# Nanobody designs against a bacterial ferredoxin

This site on a bacterial ferredoxin posed a problem of mixed chemistry. Its helices and loops set acidic side chains, which are costly to strip of water, beside nonpolar valine, proline, isoleucine and leucine. A nanobody had to accommodate both on one face.

Target sequence: MTYVVTDSCVKCKYTDCVEVCPVDCFHEGEMMVVIDPEKCIDCGVCEAECPVGAIKPEAEELIKWIELGQEFSKKWPQILHKKAPLPQADLYKDKTNKFEKYCISK

Starting nanobody: EVQLVESGGGVVQPGRSLRLSCAASGFSLSGNIAHWVRQAPGKGLEWIGNIITPDNINYNPSLKSLVTISRDDSTNTLYLQMNSLRAEDTAIYYCARRARREDPRHSETYWGKGTLVTVSS

A model of the two together, with the target as the first chain:
Amino acid sequence: MTYVVTDSCVKCKYTDCVEVCPVDCFHEGEMMVVIDPEKCIDCGVCEAECPVGAIKPEAEELIKWIELGQEFSKKWPQILHKKAPLPQADLYKDKTNKFEKYCISK
Amino acid sequence: EVQLVESGGGVVQPGRSLRLSCAASGFSLSGNIAHWVRQAPGKGLEWIGNIITPDNINYNPSLKSLVTISRDDSTNTLYLQMNSLRAEDTAIYYCARRARREDPRHSETYWGKGTLVTVSS
Repeated sequence: MTYVVTDSCVKCKYTDCVEVCPVDCFHEGEMMVVIDPEKCIDCGVCEAECPVGAIKPEAEELIKWIELGQEFSKKWPQILHKKAPLPQADLYKDKTNKFEKYCISK
Repeated sequence: EVQLVESGGGVVQPGRSLRLSCAASGFSLSGNIAHWVRQAPGKGLEWIGNIITPDNINYNPSLKSLVTISRDDSTNTLYLQMNSLRAEDTAIYYCARRARREDPRHSETYWGKGTLVTVSS
């Protein structure tokens, strides 16, 4: 069982969630963070800390996001501390389908 | 040197209560996020709860009615009170520290060595 970071994080990257993870399972790309599902212990603490509701418990409809998190955790560097949100986070926080629109790969 | 030392474990009968301690040295608990996590034999890690500030304490919903986390800043000690213990509460109990600000000497979450609690008749 794992939690997963979804589309709402893209272009926002508030990173409040990173600060509370007891197993340091977050990795950061340029436009979002992801959870390493192999390290996650299913505690859920990070969900409440995300100001845009990007973090959700594992569900069948979210399997794509879990697979992306697993892949990107191998490529993206670990993030251990909260950082400033991206410059236009507040502009993008209510927008949808951002992962596909911005072709996230880095 | 950062250290976390758990204590108070041992053998206890079902239905009894037990208080675990986690003594911190080399840093102040009040500036950090502290967690309790346990691992039952042959199982994965299970998060019990954390304390971010005295007014911000969070619990695993499945354990919430059975546990209480507190912190004594004057002794730099974290506590876990457990009530109505059951056999399934047998586990190694760990405390873990997460810095709220970057600490160049200890950037990752630091874990104690754990204390064993055995709930057995």

All structures and binding effects were computed, not measured. Residues are numbered sequentially along each chain, not by an antibody scheme. Every edit was made to the incumbent, the best nanobody so far.

Design 1. The edit was histidine 106 to arginine, at a CDR3 position with no lasting target contact. Predicted affinity decreased sharply, and no reliable complex emerged. The contacts did not explain the loss.

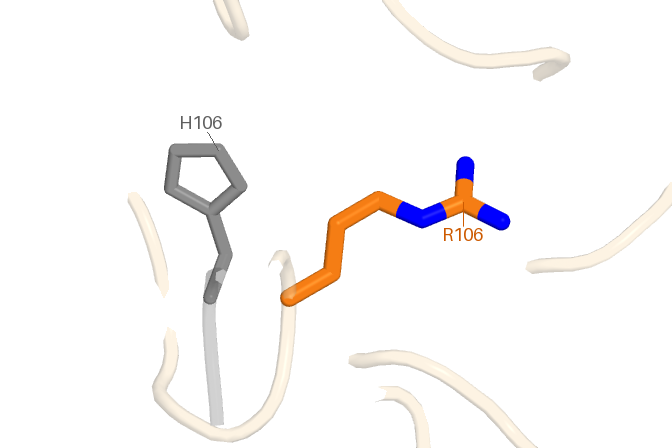
Histidine 106 to arginine, overlaid on the earlier pose, with the old side chain gray and the new orange; target residues, blue in close-ups, are too distant to appear. The close-ups each come from a single predicted structure, whose polar contacts are dashed; only those that persist from model to model count as bonds in the text.

Design 2. Threonine 109 to arginine replaced a CDR3 residue that lay against target Pro22 and hydrogen-bonded to target Asp24 through both backbone and side chain. This was a far poorer predicted binder, with no dependable placement. Arginine complements aspartate in charge, but probably could not fit where the small hydroxyl had.

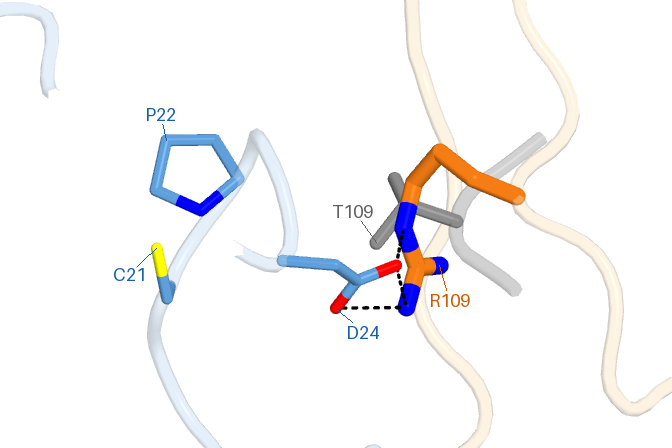
Threonine 109 to arginine, with target Cys21, Pro22 and Asp24.

Design 3. Histidine 35 to aspartate in CDR1 came with asparagine 50 to serine in CDR2. The histidine had rested on target Pro22, while the asparagine grazed target Val45. Predicted affinity decreased steeply, leaving the binding geometry uncertain. A carboxylate may suit that nonpolar patch badly, though neither edit was tested alone.

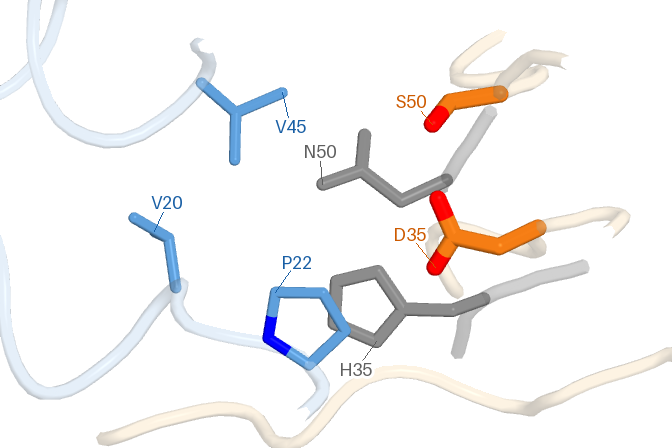
Histidine 35 to aspartate and asparagine 50 to serine, with target Val20, Pro22 and Val45.

Design 4. Serine 107 to aspartate and threonine 109 to glutamine both altered CDR3. The serine had brushed target Leu80 and His81, and the threonine had engaged target Pro22 and Asp24. The pair gave a much poorer predicted binder that could not be placed reliably. Added negative charge near an acidic site, or loss of the threonine's fit, could have been responsible.

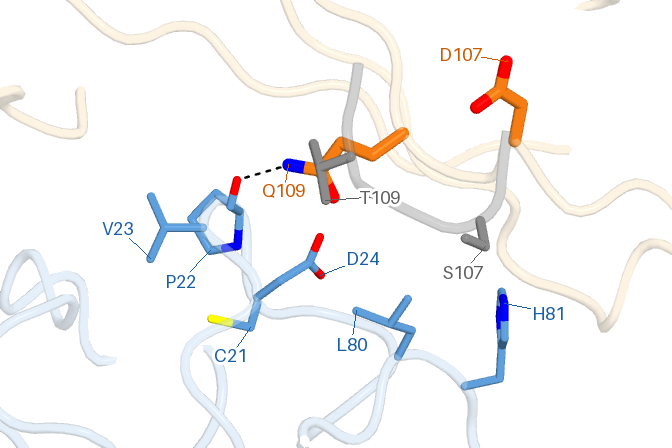
Serine 107 to aspartate and threonine 109 to glutamine, with target Pro22, Asp24, Leu80 and His81.

Design 5. Alanine 99 to proline accompanied histidine 106 to glycine in CDR3, where the alanine had skimmed target His81 and the histidine had no steady partner. Predicted affinity increased, and both edits passed into the incumbent. Neither position gained contacts, but binder Arg98 added hydrogen bonds to the backbone of target Glu19 and Cys21, and binder Ser107 hydrogen-bonded to target His81. Proline's rigidity, glycine's freedom to turn, or both may have shaped the loop more favorably.

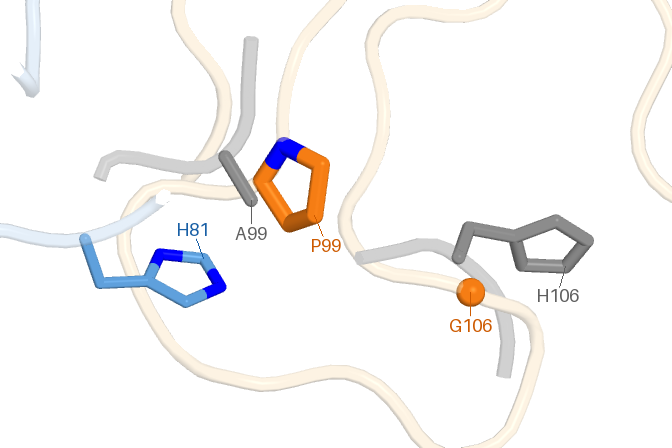
Alanine 99 to proline and histidine 106 to glycine, with target His81.

Design 6. Glycine 31 to aspartate changed a CDR1 position without persistent target contact. Predicted affinity was essentially unchanged, and the incumbent stayed. The aspartate also found no partner, which probably explained the tolerance, although binder Arg98 lost its hydrogen bond to the target's Glu19 backbone.

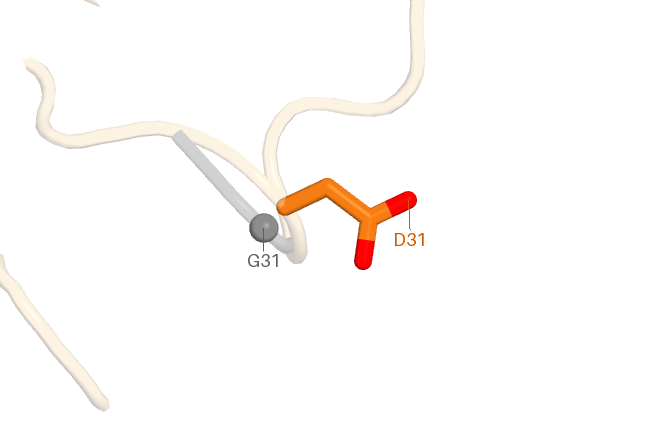
Glycine 31 to aspartate, with no target residue near enough to draw.

Design 7. Proline 99 to threonine replaced a CDR3 residue in glancing contact with target His81. A large decrease in predicted affinity followed, with no well-defined complex. So light a contact suggested that the position mattered through loop shape, which a beta-branched residue might distort.

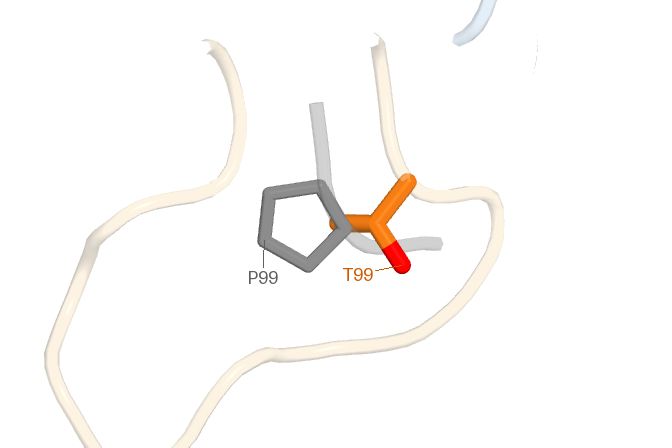
Proline 99 to threonine, with no target residue in drawing range.

Design 8. Glutamate 108 to phenylalanine was paired with threonine 109 to glutamine. These CDR3 neighbors had, respectively, leaned on target Leu80 and hydrogen-bonded to target Asp24. The result was a far poorer predicted binder without a trustworthy pose. The glutamine, shared with design 4, was a plausible cause, but the bulky ring could also have contributed.

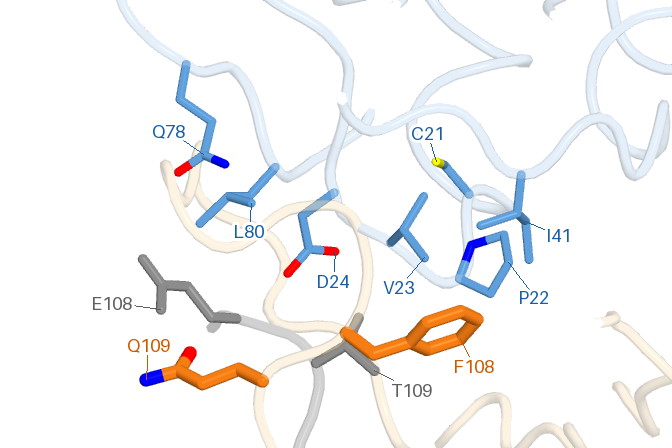
Glutamate 108 to phenylalanine and threonine 109 to glutamine, overlaid on the earlier pose, with target Pro22, Asp24, Gln78 and Leu80.

Design 9. Arginine 98 to tyrosine altered a CDR3 residue that formed a salt bridge with target Asp24 and hydrogen bonds to the target backbone at Val18, Glu19, Cys21 and Leu80. Predicted affinity decreased greatly, and the pose became uncertain. A rigid, neutral ring presumably fitted poorly among oxygens that had surrounded a flexible cation.

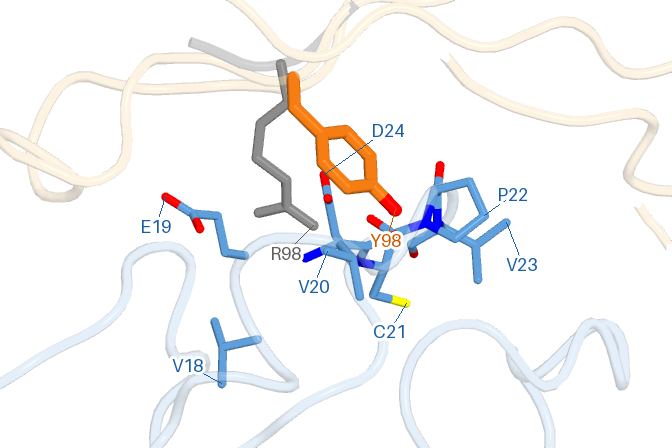
Arginine 98 to tyrosine, overlaid on the earlier pose, with target Val18 through Asp24.

Design 10. Histidine 35 to tyrosine in CDR1 came with arginine 101 to histidine in CDR3. The old residues had touched target Pro22 and, faintly, target His81, respectively. This was a poorer predicted binder. Tyr35 covered target Val20, Cys21 and Pro22 and hydrogen-bonded to the target's Glu19 backbone, while His101 remained marginal. However, binder Trp47 lost contact with that proline, and binder Arg98 lost its bond to that backbone. The larger ring may have displaced its neighbors, though its effect was not isolated.

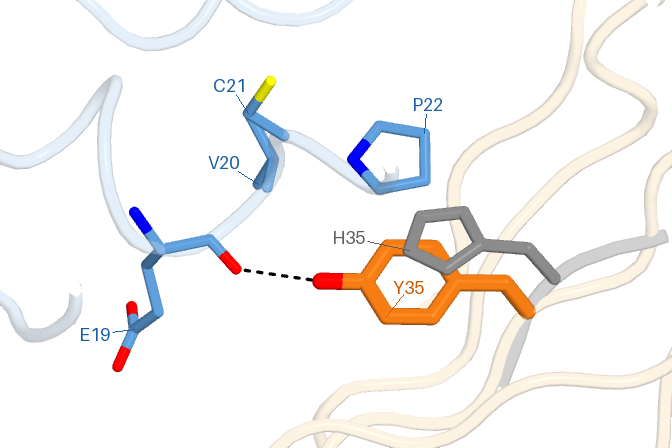
Histidine 35 to tyrosine, with target Glu19, Val20, Cys21 and Pro22.

Design 11. The CDR3 edits were arginine 98 to alanine and arginine 101 to serine. The former arginine had held target Asp24 and nearby backbone, and the latter had only grazed target His81. Predicted affinity decreased. The nanobody shifted, setting its Ala98 against target Val20 and hydrogen-bonding its Ser101 to target Glu49, while its Trp47 moved from target Pro22 and Val45 to Ile41. Losing the anchor at position 98 may have allowed the slide, but the edits were not separated.

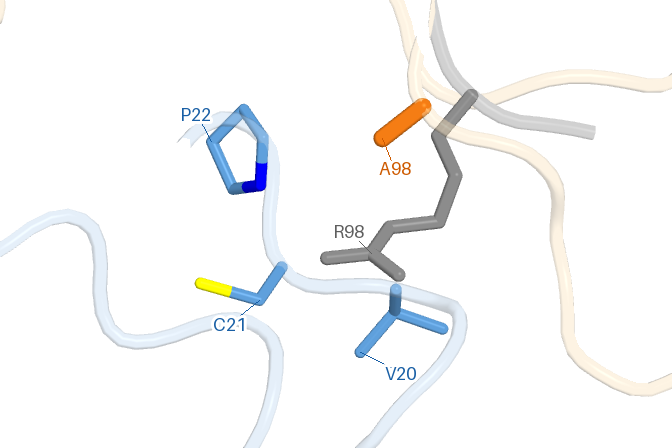
Arginine 98 to alanine, with the old binder overlaid on the new pose, beside target Val20, Cys21 and Pro22.

Design 12. Glutamate 102 to asparagine changed a CDR3 residue lying against target His81. The edit made a poorer predicted binder. Asn102 kept that contact, but binder Arg100 lost its salt bridge to target Glu19, and binder Arg98 its bond to the target's Cys21 backbone. The glutamate may have helped to position the loop's arginines.

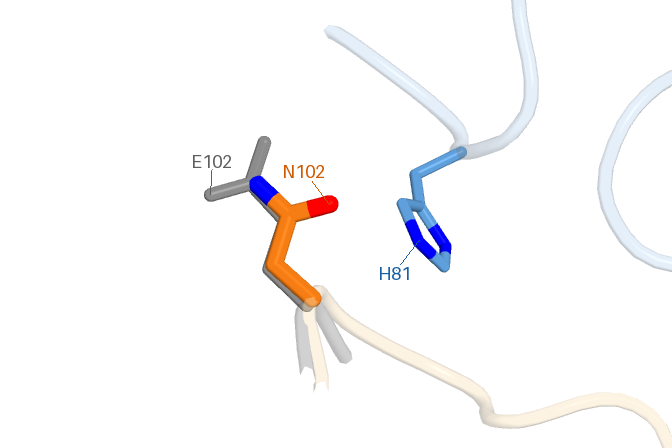
Glutamate 102 to asparagine, with target His81.

Design 13. Arginine 98 to alanine and arginine 100 to lysine replaced the CDR3 salt-bridge partners of target Asp24 and Glu19, respectively. Predicted affinity decreased. The pose shifted, with contact changes resembling design 11: Ala98 met target Val20, and Lys100 had no stable partner. The resemblance pointed toward the shared alanine, although losing the bridge to target Glu19 may also have mattered.

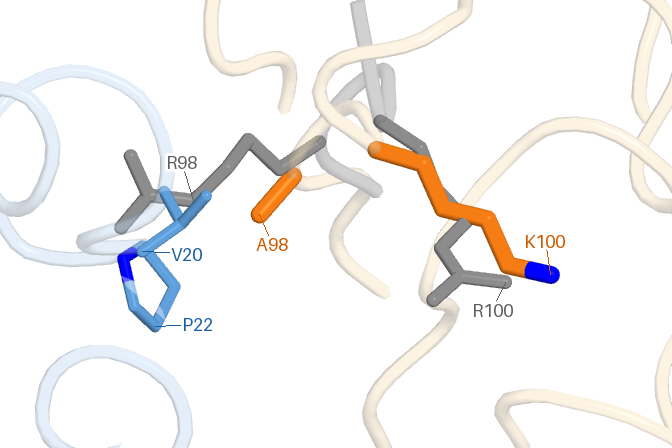
Arginine 98 to alanine and arginine 100 to lysine, with the old binder overlaid on the new pose, beside target Val20 and Pro22.

Design 14. Alanine 34 to methionine enlarged a CDR1 residue that made no sustained target contact. This was a better predicted binder and became the incumbent. Met34 also stayed off the target. Binder Trp111 gained a hydrogen bond to the backbone of target Pro22, while binder Trp47 left that proline and binder Arg98 lost its bond to target Cys21. This position usually faces the domain's core, so better internal packing was plausible, but the contacts alone did not explain the gain.

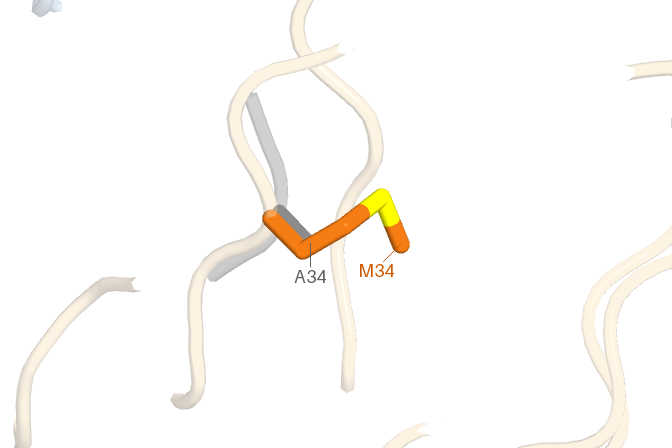
Alanine 34 to methionine, with no target residue close enough to show.

Design 15. Serine 107 to arginine replaced a CDR3 residue that nestled against target Leu80 and His81 and hydrogen-bonded to the latter. Predicted affinity decreased sharply. Arg107 still touched that histidine and made a backbone hydrogen bond with it. However, binder Ile33 and Arg100 both lost target Glu19, and binder Arg98 traded packing against target Leu80 for Glu19. The long side chain probably disturbed how the loop sat.

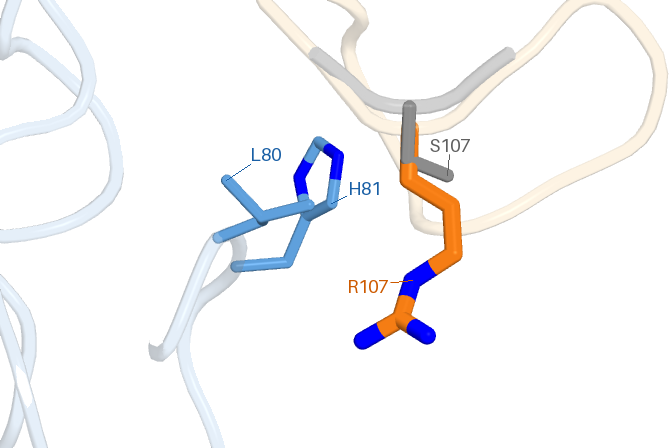
Serine 107 to arginine, with target Leu80 and His81.

Design 16. Threonine 109 to lysine changed the CDR3 residue that sat against target Pro22 and hydrogen-bonded to target Asp24. It produced a much poorer predicted binder, with no reliable arrangement on the target. Together with the arginine and glutamine variants, this suggested that compact hydrogen-bond geometry mattered more here than complementary charge.

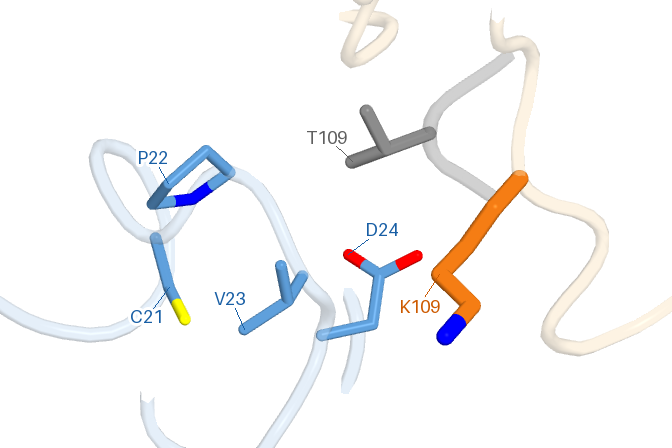
Threonine 109 to lysine, with target Cys21, Pro22, Val23 and Asp24.

Design 17. Histidine 35 to valine exchanged the CDR1 ring resting on target Pro22 for a branched hydrocarbon. Predicted affinity decreased by a wide margin, and no convincing complex was obtained. Since designs with aspartate and tyrosine had also fared worse, histidine's size and flat shape seemed more important than hydrophobicity alone.

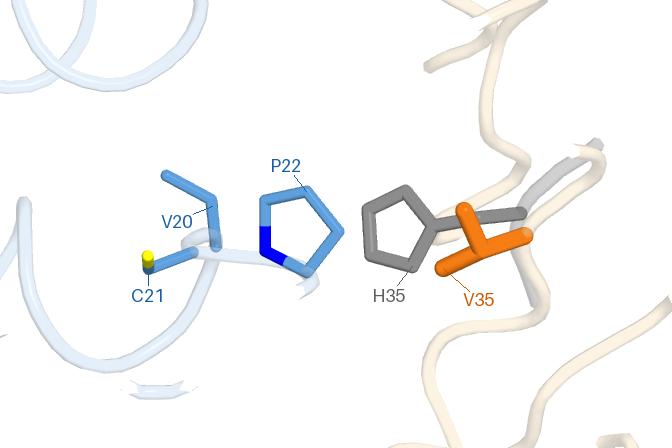
Histidine 35 to valine, with target Val20, Cys21 and Pro22.

Design 18. Arginine 98 to lysine altered the CDR3 residue that bridged to target Asp24, lay against target Leu80, and hydrogen-bonded to the target backbone at Val18, Glu19 and Leu80. Predicted affinity increased, and the edit was kept. Lys98 retained only the salt bridge and the bond to Leu80, and binder Ser107 stopped touching that leucine. The sparser contacts did not explain the gain, though a slimmer cation may have fitted with less strain.

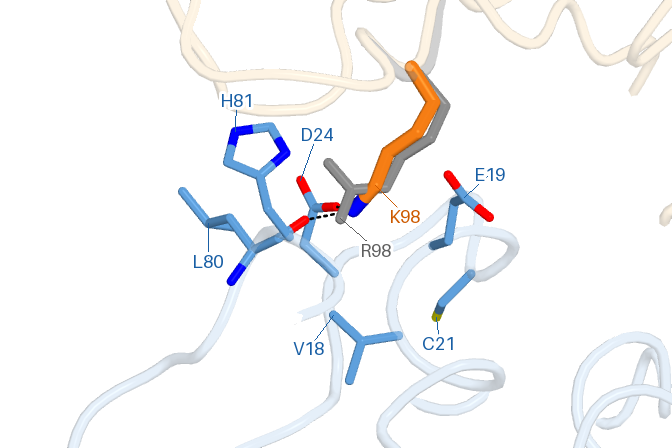
Arginine 98 to lysine, with target Val18, Glu19, Cys21, Asp24, Leu80 and His81.

Design 18 was the best overall and a far better predicted binder than the start. It carried alanine 34 to methionine, arginine 98 to lysine, alanine 99 to proline and histidine 106 to glycine.

Final nanobody: EVQLVESGGGVVQPGRSLRLSCAASGFSLSGNIMHWVRQAPGKGLEWIGNIITPDNINYNPSLKSLVTISRDDSTNTLYLQMNSLRAEDTAIYYCARKPRREDPRGSETYWGKGTLVTVSS

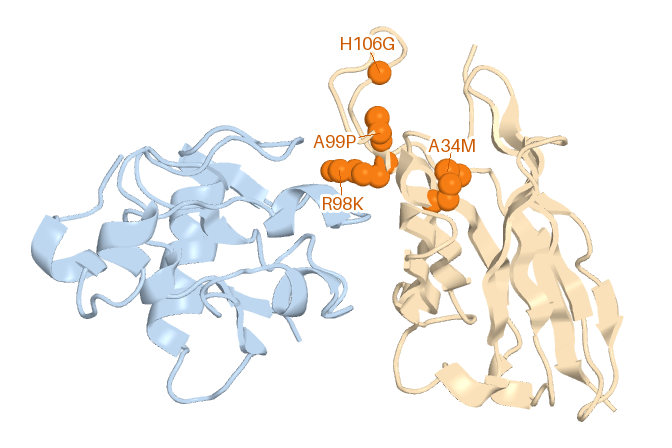
The final complex, with the target pale blue, the binder pale orange and side chains differing from the start as orange spheres.

The predictions favored a binder that met each acidic residue with a well-fitted partner: Lys98 and the compact hydroxyl of Thr109 for target Asp24, and Arg100 for target Glu19. They also favored His35 against target Pro22, with a small Ser107 and an acidic Glu102 beside target His81. Framework Leu45 and Trp47, never edited, covered target Ile41, Cys43 and Val45. Behind this interface, binder Met34 and the pairing of Pro99 with Gly106 were preferred despite little direct contact.

The predictions argued against long side chains at binder position 109, arginine at 106 or 107, threonine at 99, a neutral residue at 98, and every design that replaced His35. Overall, they favored positive charge of the appropriate size and placement over simply adding cations or contacts.